The target is an ADP-ribosylation factor from Euplotes crassus, with this sequence: MGVFVSIWDKLFGEEDKNFKILILGLDQAGKTTILEKIQGKMDGEPVPTIGYNHQKVRMRNVSLDAWDLSGQERMRKIWKHYFVDTGGIIFVIDCTDFDRIEIAKDELNYLLAEPELMNIPILILANKQDIPEAMGVSQLRKNLGVVEEEHKRRIKIQESSAIQDEGLDAGFEWLVKILTNEEDDE

The starting binder is a 121-residue nanobody: QVQLVESGGGLVQAGDSLRLSCAASGLTIKNNSMGWFRQAPGREREFVASIYPNGSTLYGTDSVKGRFAISRDNAKNTMYLQMNSLKPEDTAVYYCAATPPKRGYPNKIYWGQGTQVTVSS

The site includes a target loop containing Pro115, Glu116, Met118 and Asn119, the helical residue Leu112, and a second patch at Arg154 and Ile155. At the start, the nanobody's framework residues Phe37, Arg45 and Trp111 gather around target Pro115, and its Phe47 rests on target Leu112. The three binding loops all take part: CDR1 and CDR3 reach target Asn119, while CDR2 meets the backbone of target Met118 and the second patch.

Residues are numbered sequentially along each chain, with no antibody numbering scheme. Every structure and binding outcome here is a computer prediction, not a measurement. Each trial makes one or more swaps in the working design, the best nanobody so far, and is compared with it.

Trial 1 makes the CDR3 swap Ala97Ile, and the result is a better predicted binder. Alanine only grazes target Met118, whereas isoleucine lies against both Met118 and Pro115. Those target side chains are nonpolar, so the longer, branched hydrocarbon probably helps by filling space beside them. Ile97 enters the working design.

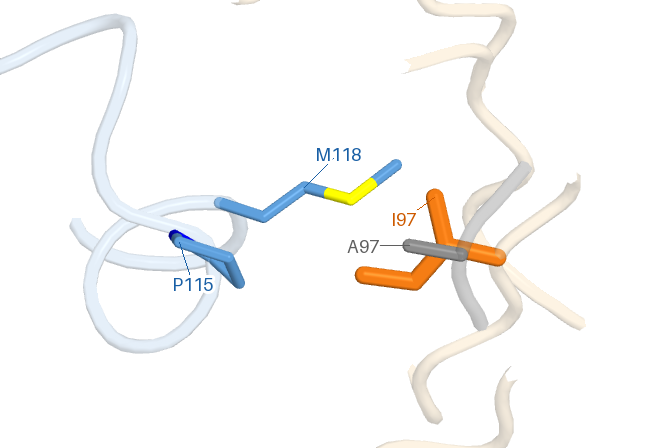
Ala97Ile beside target Pro115 and Met118, with the old side chain in gray, the new one in orange and the target's residues in blue. These views use one predicted model apiece and draw its polar contacts as dashes; only those that persist from model to model count as bonds in the text.

Trial 2 tries Pro101Asp, also in CDR3, and gives a poorer predicted binder. Proline lightly touches target Asn119. Aspartate brushes Asn119 and Arg153 but forms no salt bridge, so it may bring a charge to the interface with little in return. Elsewhere, nanobody Arg103 gains a hydrogen bond to the backbone of target Ile178 but comes close to the like charge of target Arg153, and nanobody Phe47 leaves target Leu112. Pro101 stays.

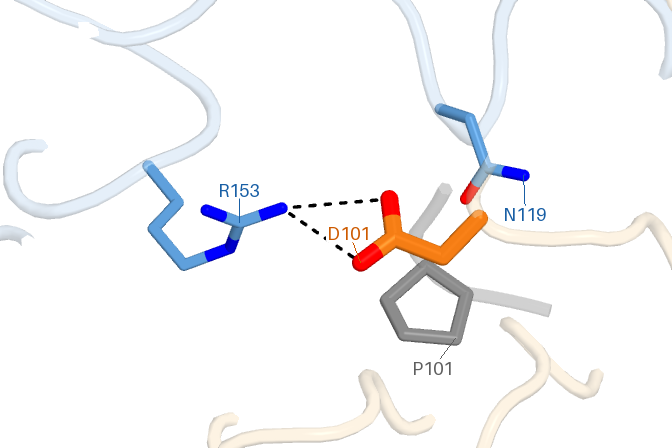
Pro101Asp with target Asn119 and Arg153.

Trial 3 combines Asn54Asp in CDR2 with Pro101Asp and Tyr105Pro in CDR3, producing a better predicted binder. This time Asp101 does form a salt bridge with target Arg153. Pro105 keeps the tyrosine's contact with target Asp85 and adds Thr86, while position 54 has no lasting contact before or after. Nanobody Arg45 also gains a hydrogen bond to the backbone of target Ala113, though Phe47 and Tyr52 lose some packing.

Because Pro101Asp alone is unfavorable, its value seems to depend on its company. Perhaps the rigid Pro105 shapes the loop so that the charges can pair, but no single swap can be credited. All three are carried forward.

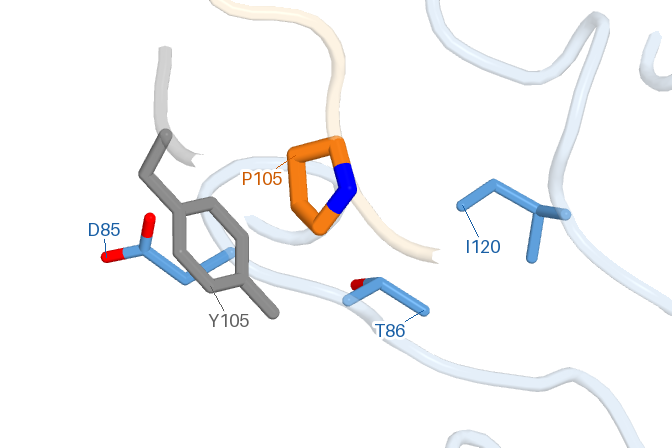
Tyr105Pro near target Asp85, Thr86 and Ile120, with the old binder laid onto the new pose.

In trial 4, Thr57Val in CDR2 joins Pro105Ser and Ile109Met in CDR3, and the design is a poorer predicted binder. Thr57 has a backbone-to-backbone hydrogen bond with target Glu150, but valine makes no stable contact. Ser105 gives up the proline's packing on target Asp85 and Thr86, and nanobody Tyr52 and Ser56 come away from target His151. Met109 covers target Pro115 and Glu116 much as isoleucine does. The losses in either loop could account for the result, and none of the swaps is kept.

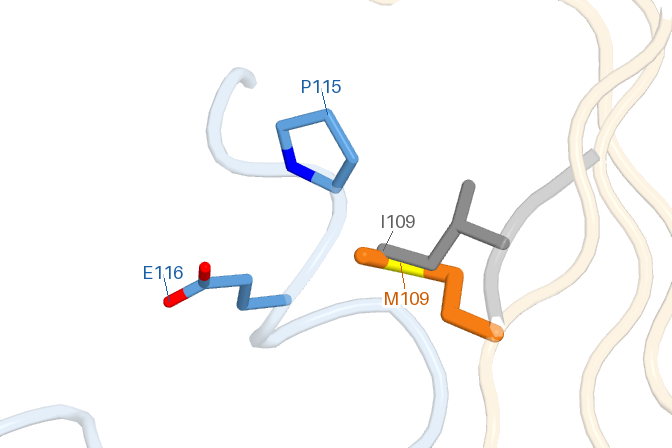
Ile109Met against target Pro115 and Glu116.

Trial 5, Arg103Val in CDR3, yields a better predicted binder. The arginine's hydrogen bond to target Asn181 is replaced by valine packing against target Glu182. Arginine is long, flexible and costly to strip of water, so a compact, uncharged side chain may settle here more easily, even without the hydrogen bond. The working design takes Val103.

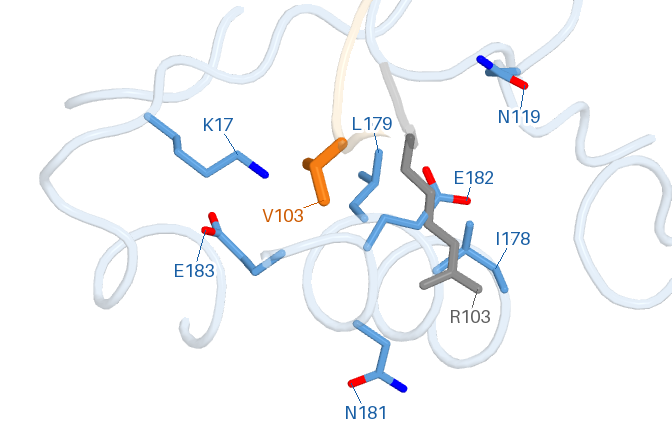
Arg103Val among target residues including Ile178, Leu179, Asn181 and Glu182.

Trial 6 brings together Ser33Gly in CDR1, Tyr52Ser in CDR2 and Ile109Val in CDR3. This is a far poorer predicted binder, and it cannot be placed on the target with any confidence. In the working design, Ser33 hydrogen-bonds to target Asn119, Tyr52 bonds to the backbone of target Met118 and leans on His151, and Ile109 covers target Pro115 and Glu116. Shrinking all three plausibly removes too much support along one target loop, although there are no reliable new contacts to inspect. The swaps are dropped.

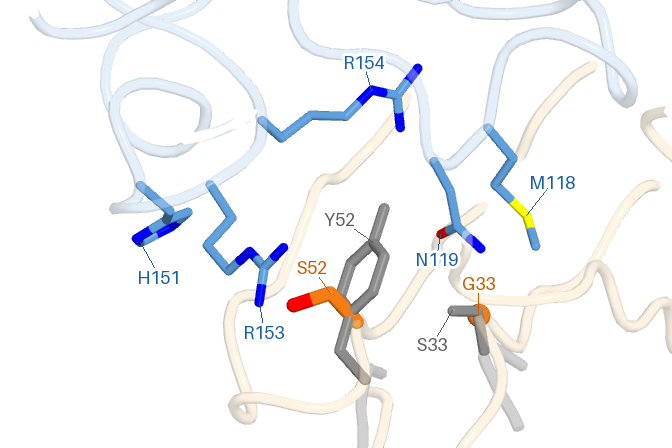
Tyr52Ser and Ser33Gly, shown with target Met118, Asn119, His151, Arg153 and Arg154.

Trial 7 makes Ile109Val by itself, and a poorer predicted binder results. Valine still meets target Pro115 and Glu116, while a salt bridge between nanobody Lys65 and target Glu148 disappears. The local contacts do not explain the decline, though one carbon fewer may loosen the fit. Since a pose survives, this swap alone does not account for the collapse in trial 6. Ile109 remains.

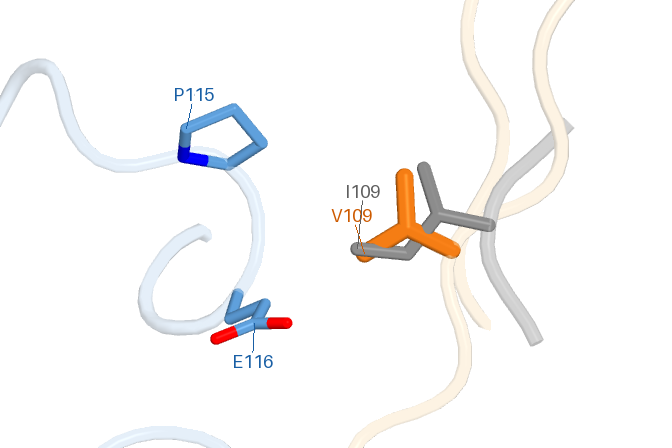
Ile109Val next to target Pro115 and Glu116.

Trial 8 restores the original alanine with Ile97Ala, which makes the nanobody a poorer predicted binder. Packing on target Pro115 and Met118 dwindles to a faint touch on Met118, and nanobody Leu58 loses target Arg154. This mirrors trial 1 and supports the idea that isoleucine fills useful space in this setting. Ile97 is retained.

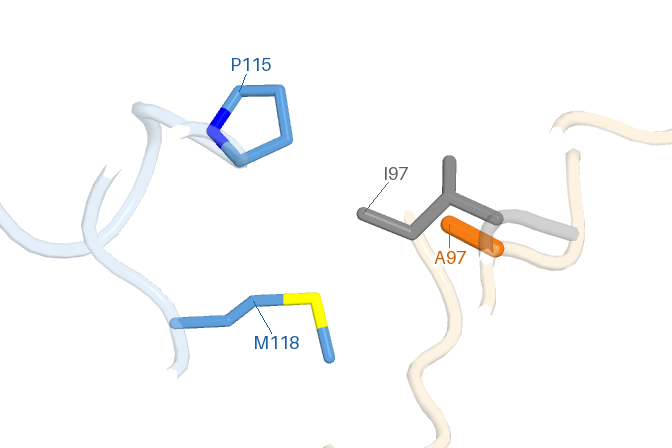
Ile97Ala alongside target Pro115 and Met118.

With Tyr52Trp and Thr57Leu in CDR2 and Thr99Ser in CDR3, trial 9 is a much poorer predicted binder, for which no trustworthy pose emerges. Before the swaps, Tyr52 bonds to the backbone of target Met118 and rests on His151, Thr57 just reaches target His151, and Thr99 lies against target Met118. Tryptophan is bulkier than tyrosine and lacks its hydroxyl, while serine lacks threonine's methyl group. Both this trial and trial 6 replace Tyr52, which suggests that it matters, but neither isolates it. The working design is unchanged.

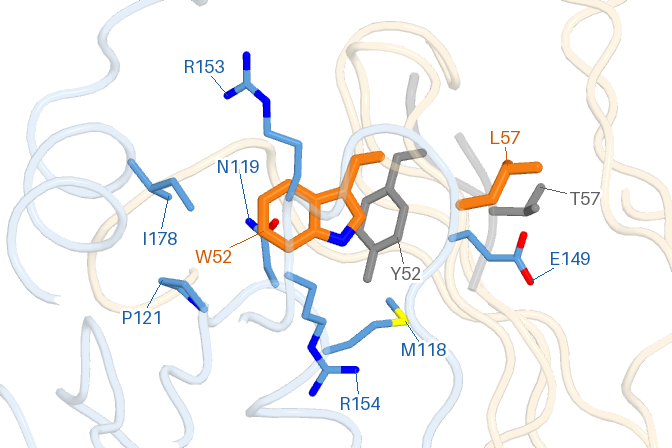
Tyr52Trp and Thr57Leu amid target residues including Met118, Asn119, Glu149, Arg153 and Arg154.

Trial 10 makes three CDR3 swaps, Ile97Ala, Asn107Gly and Ile109Val, and comes out a better predicted binder. Ala97 only skims target Pro115 and Met118, where isoleucine packs against them. Val109 keeps target Pro115 and Glu116, and neither asparagine nor glycine at 107 holds a target contact. The gain in contacts appears next door, where nanobody Pro106 now packs against target Phe83 and Ile120. Nanobody Arg45, meanwhile, loses target Pro115.

Ile97Ala and Ile109Val are each unfavorable alone, so the effects do not simply add. Glycine permits backbone angles that other residues resist and may let the loop seat Pro106 more deeply. Asn107Gly is not tested alone, however, and the two smaller side chains may assist. All three swaps join the working design.

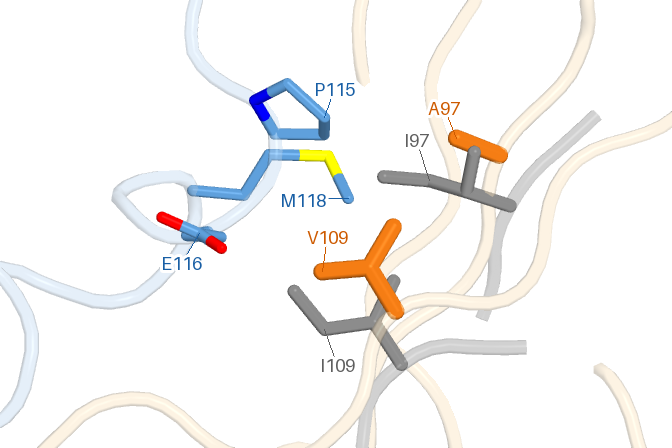
Ile109Val and Ile97Ala with target Pro115, Glu116 and Met118.

Ser33Ala, the CDR1 swap of trial 11, leaves a poorer predicted binder. Removing the hydroxyl removes the hydrogen bond to target Asn119, and alanine offers only a glancing contact with target Met118. Nanobody Ser56 also loses its packing on target His151, and Pro106 loses target Phe83. The small polar bond probably helps hold the wider interface in register, and Ser33 stays.

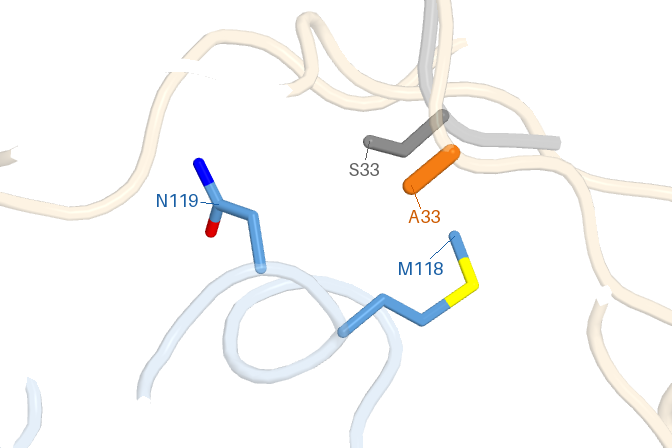
Ser33Ala near target Met118 and Asn119.

Trial 12 introduces Asp54Glu in CDR2 with Asp101Asn and Val103His in CDR3, and the outcome is a poorer predicted binder. Neutral Asn101 loses the salt bridge to target Arg153 and merely brushes target Asn119 and Asp185. Val103, which by now rests on target Leu179, gives way to a histidine that bonds to the backbone of target Ile178 and packs against Asn181 and Glu182. Glu54 just reaches target His151, where aspartate has no firm contact. The new contacts apparently fail to repay the lost charge pair and nonpolar packing, though their shares cannot be separated. None is adopted.

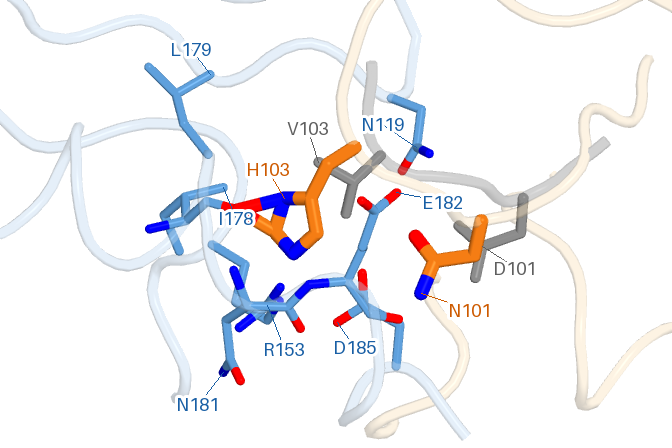
Val103His and Asp101Asn with target residues including Arg153, Ile178, Leu179, Asn181 and Glu182.

In trial 13, the CDR3 swap Pro106Phe gives a far poorer predicted binder. Proline nestles among target Phe83, Val84, Glu116 and Ile120. Phenylalanine keeps most of these partners, exchanging Val84 for Leu117, and nanobody Ser56 loses its packing on target His151. So modest a change in contacts hardly explains so large a decline. Proline's ring restrains the backbone, and that shape may matter more than added nonpolar surface. Pro106 is kept.

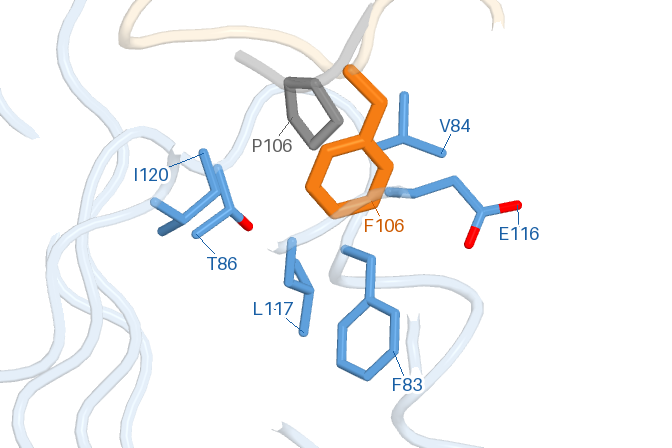
Pro106Phe among target Phe83, Val84, Thr86, Glu116, Leu117 and Ile120.

Trial 14 enlarges a CDR2 residue with Ser56Tyr and is a poorer predicted binder. Serine both touches and hydrogen-bonds to target His151. Tyrosine packs against His151 and Arg154, but bonds to the backbone of target Glu149 instead. Nanobody Phe47 and Tyr52 gain packing, while Leu58 loses target Arg154. The ring may displace Leu58 as well as sacrificing a well-placed hydrogen bond, so more contact need not mean a better fit. Ser56 remains.

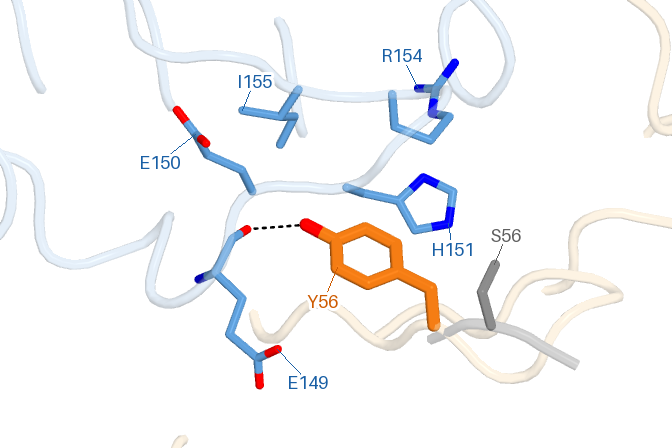
Ser56Tyr beside target Glu149, Glu150, His151, Arg154 and Ile155.

Trial 15 tries Pro106Leu in CDR3, and the nanobody becomes a much poorer predicted binder. Leucine holds on to target Val84 and Glu116 but loses the proline's contacts with Phe83 and Ile120. With both an aromatic and an aliphatic replacement faring badly, the likely requirement is proline's compact, constrained shape, beyond mere hydrophobicity. The working design keeps its proline.

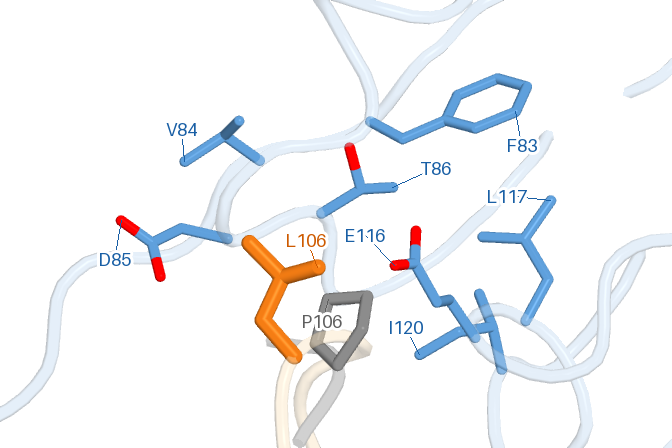
Pro106Leu with target residues including Phe83, Val84, Glu116 and Ile120.

Trial 16 makes the CDR3 swap Val103Asp, giving a far poorer predicted binder. Valine rests on target Leu179, but aspartate finds no lasting partner. Although nanobody Tyr52 and Thr99 gain some packing, Ser56 loses its hydrogen bond to target His151, Leu58 leaves target Arg154, and Pro106 leaves target Phe83. A carboxylate is probably ill suited to a spot beside the target's nonpolar Leu179 and acidic Glu182. Val103 stays.

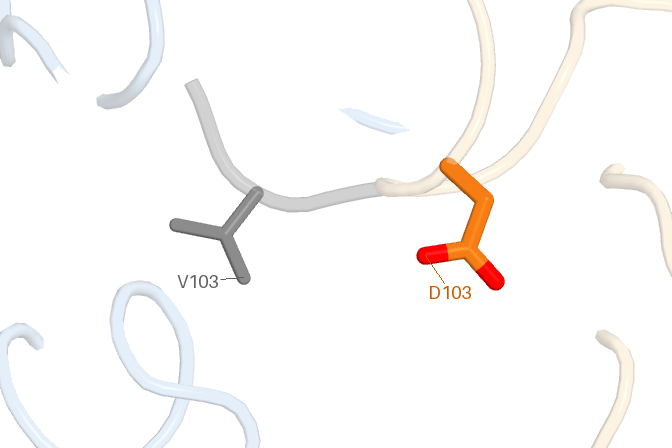
Val103Asp, with the old binder laid onto the new pose and no target residue close enough to be drawn.

The best design overall is the one from trial 10, a far better predicted binder than the start, with a confidently modelled interface. It carries Asn54Asp, Pro101Asp, Arg103Val, Tyr105Pro, Asn107Gly and Ile109Val, and position 97 is back to alanine.

Its sequence is: QVQLVESGGGLVQAGDSLRLSCAASGLTIKNNSMGWFRQAPGREREFVASIYPDGSTLYGTDSVKGRFAISRDNAKNTMYLQMNSLKPEDTAVYYCAATPDKVGPPGKVYWGQGTQVTVSS

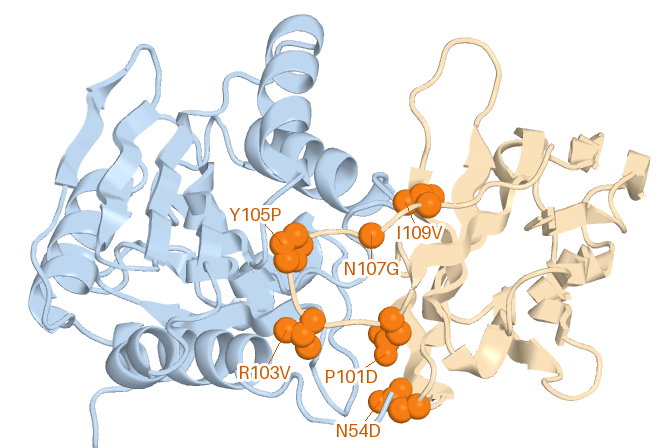
The whole final complex, with the target in pale blue, the nanobody in pale orange and the side chains that differ from the start as orange spheres.

For this target, the predictions favor nonpolar cover over Pro115 and Met118, supplied by nanobody Phe37, Thr99, Val109 and Trp111. Well-placed polar groups surround that core: nanobody Ser33 bonds to target Asn119, Tyr52 to the backbone of target Met118, and Ser56 to target His151. Nanobody Asp101 pairs with target Arg153 when the loop allows it. In the final model, framework Glu44 and Arg45 also pair with target Arg76 and Glu114, respectively, though no trial swaps them.

In CDR3, the predictions favor proline at 106 against target Phe83, Val84 and Ile120, and a compact nonpolar residue at 103 against target Leu179. Pro105 and Gly107 are supported only as parts of combinations, and the preferred size at 97 and 109 depends on the rest of the loop. The changes to avoid are larger hydrophobic residues at 106, charge at 103 (especially aspartate), a bulky ring at 56 and loss of the hydroxyl at 33, while replacing Tyr52 also looks risky.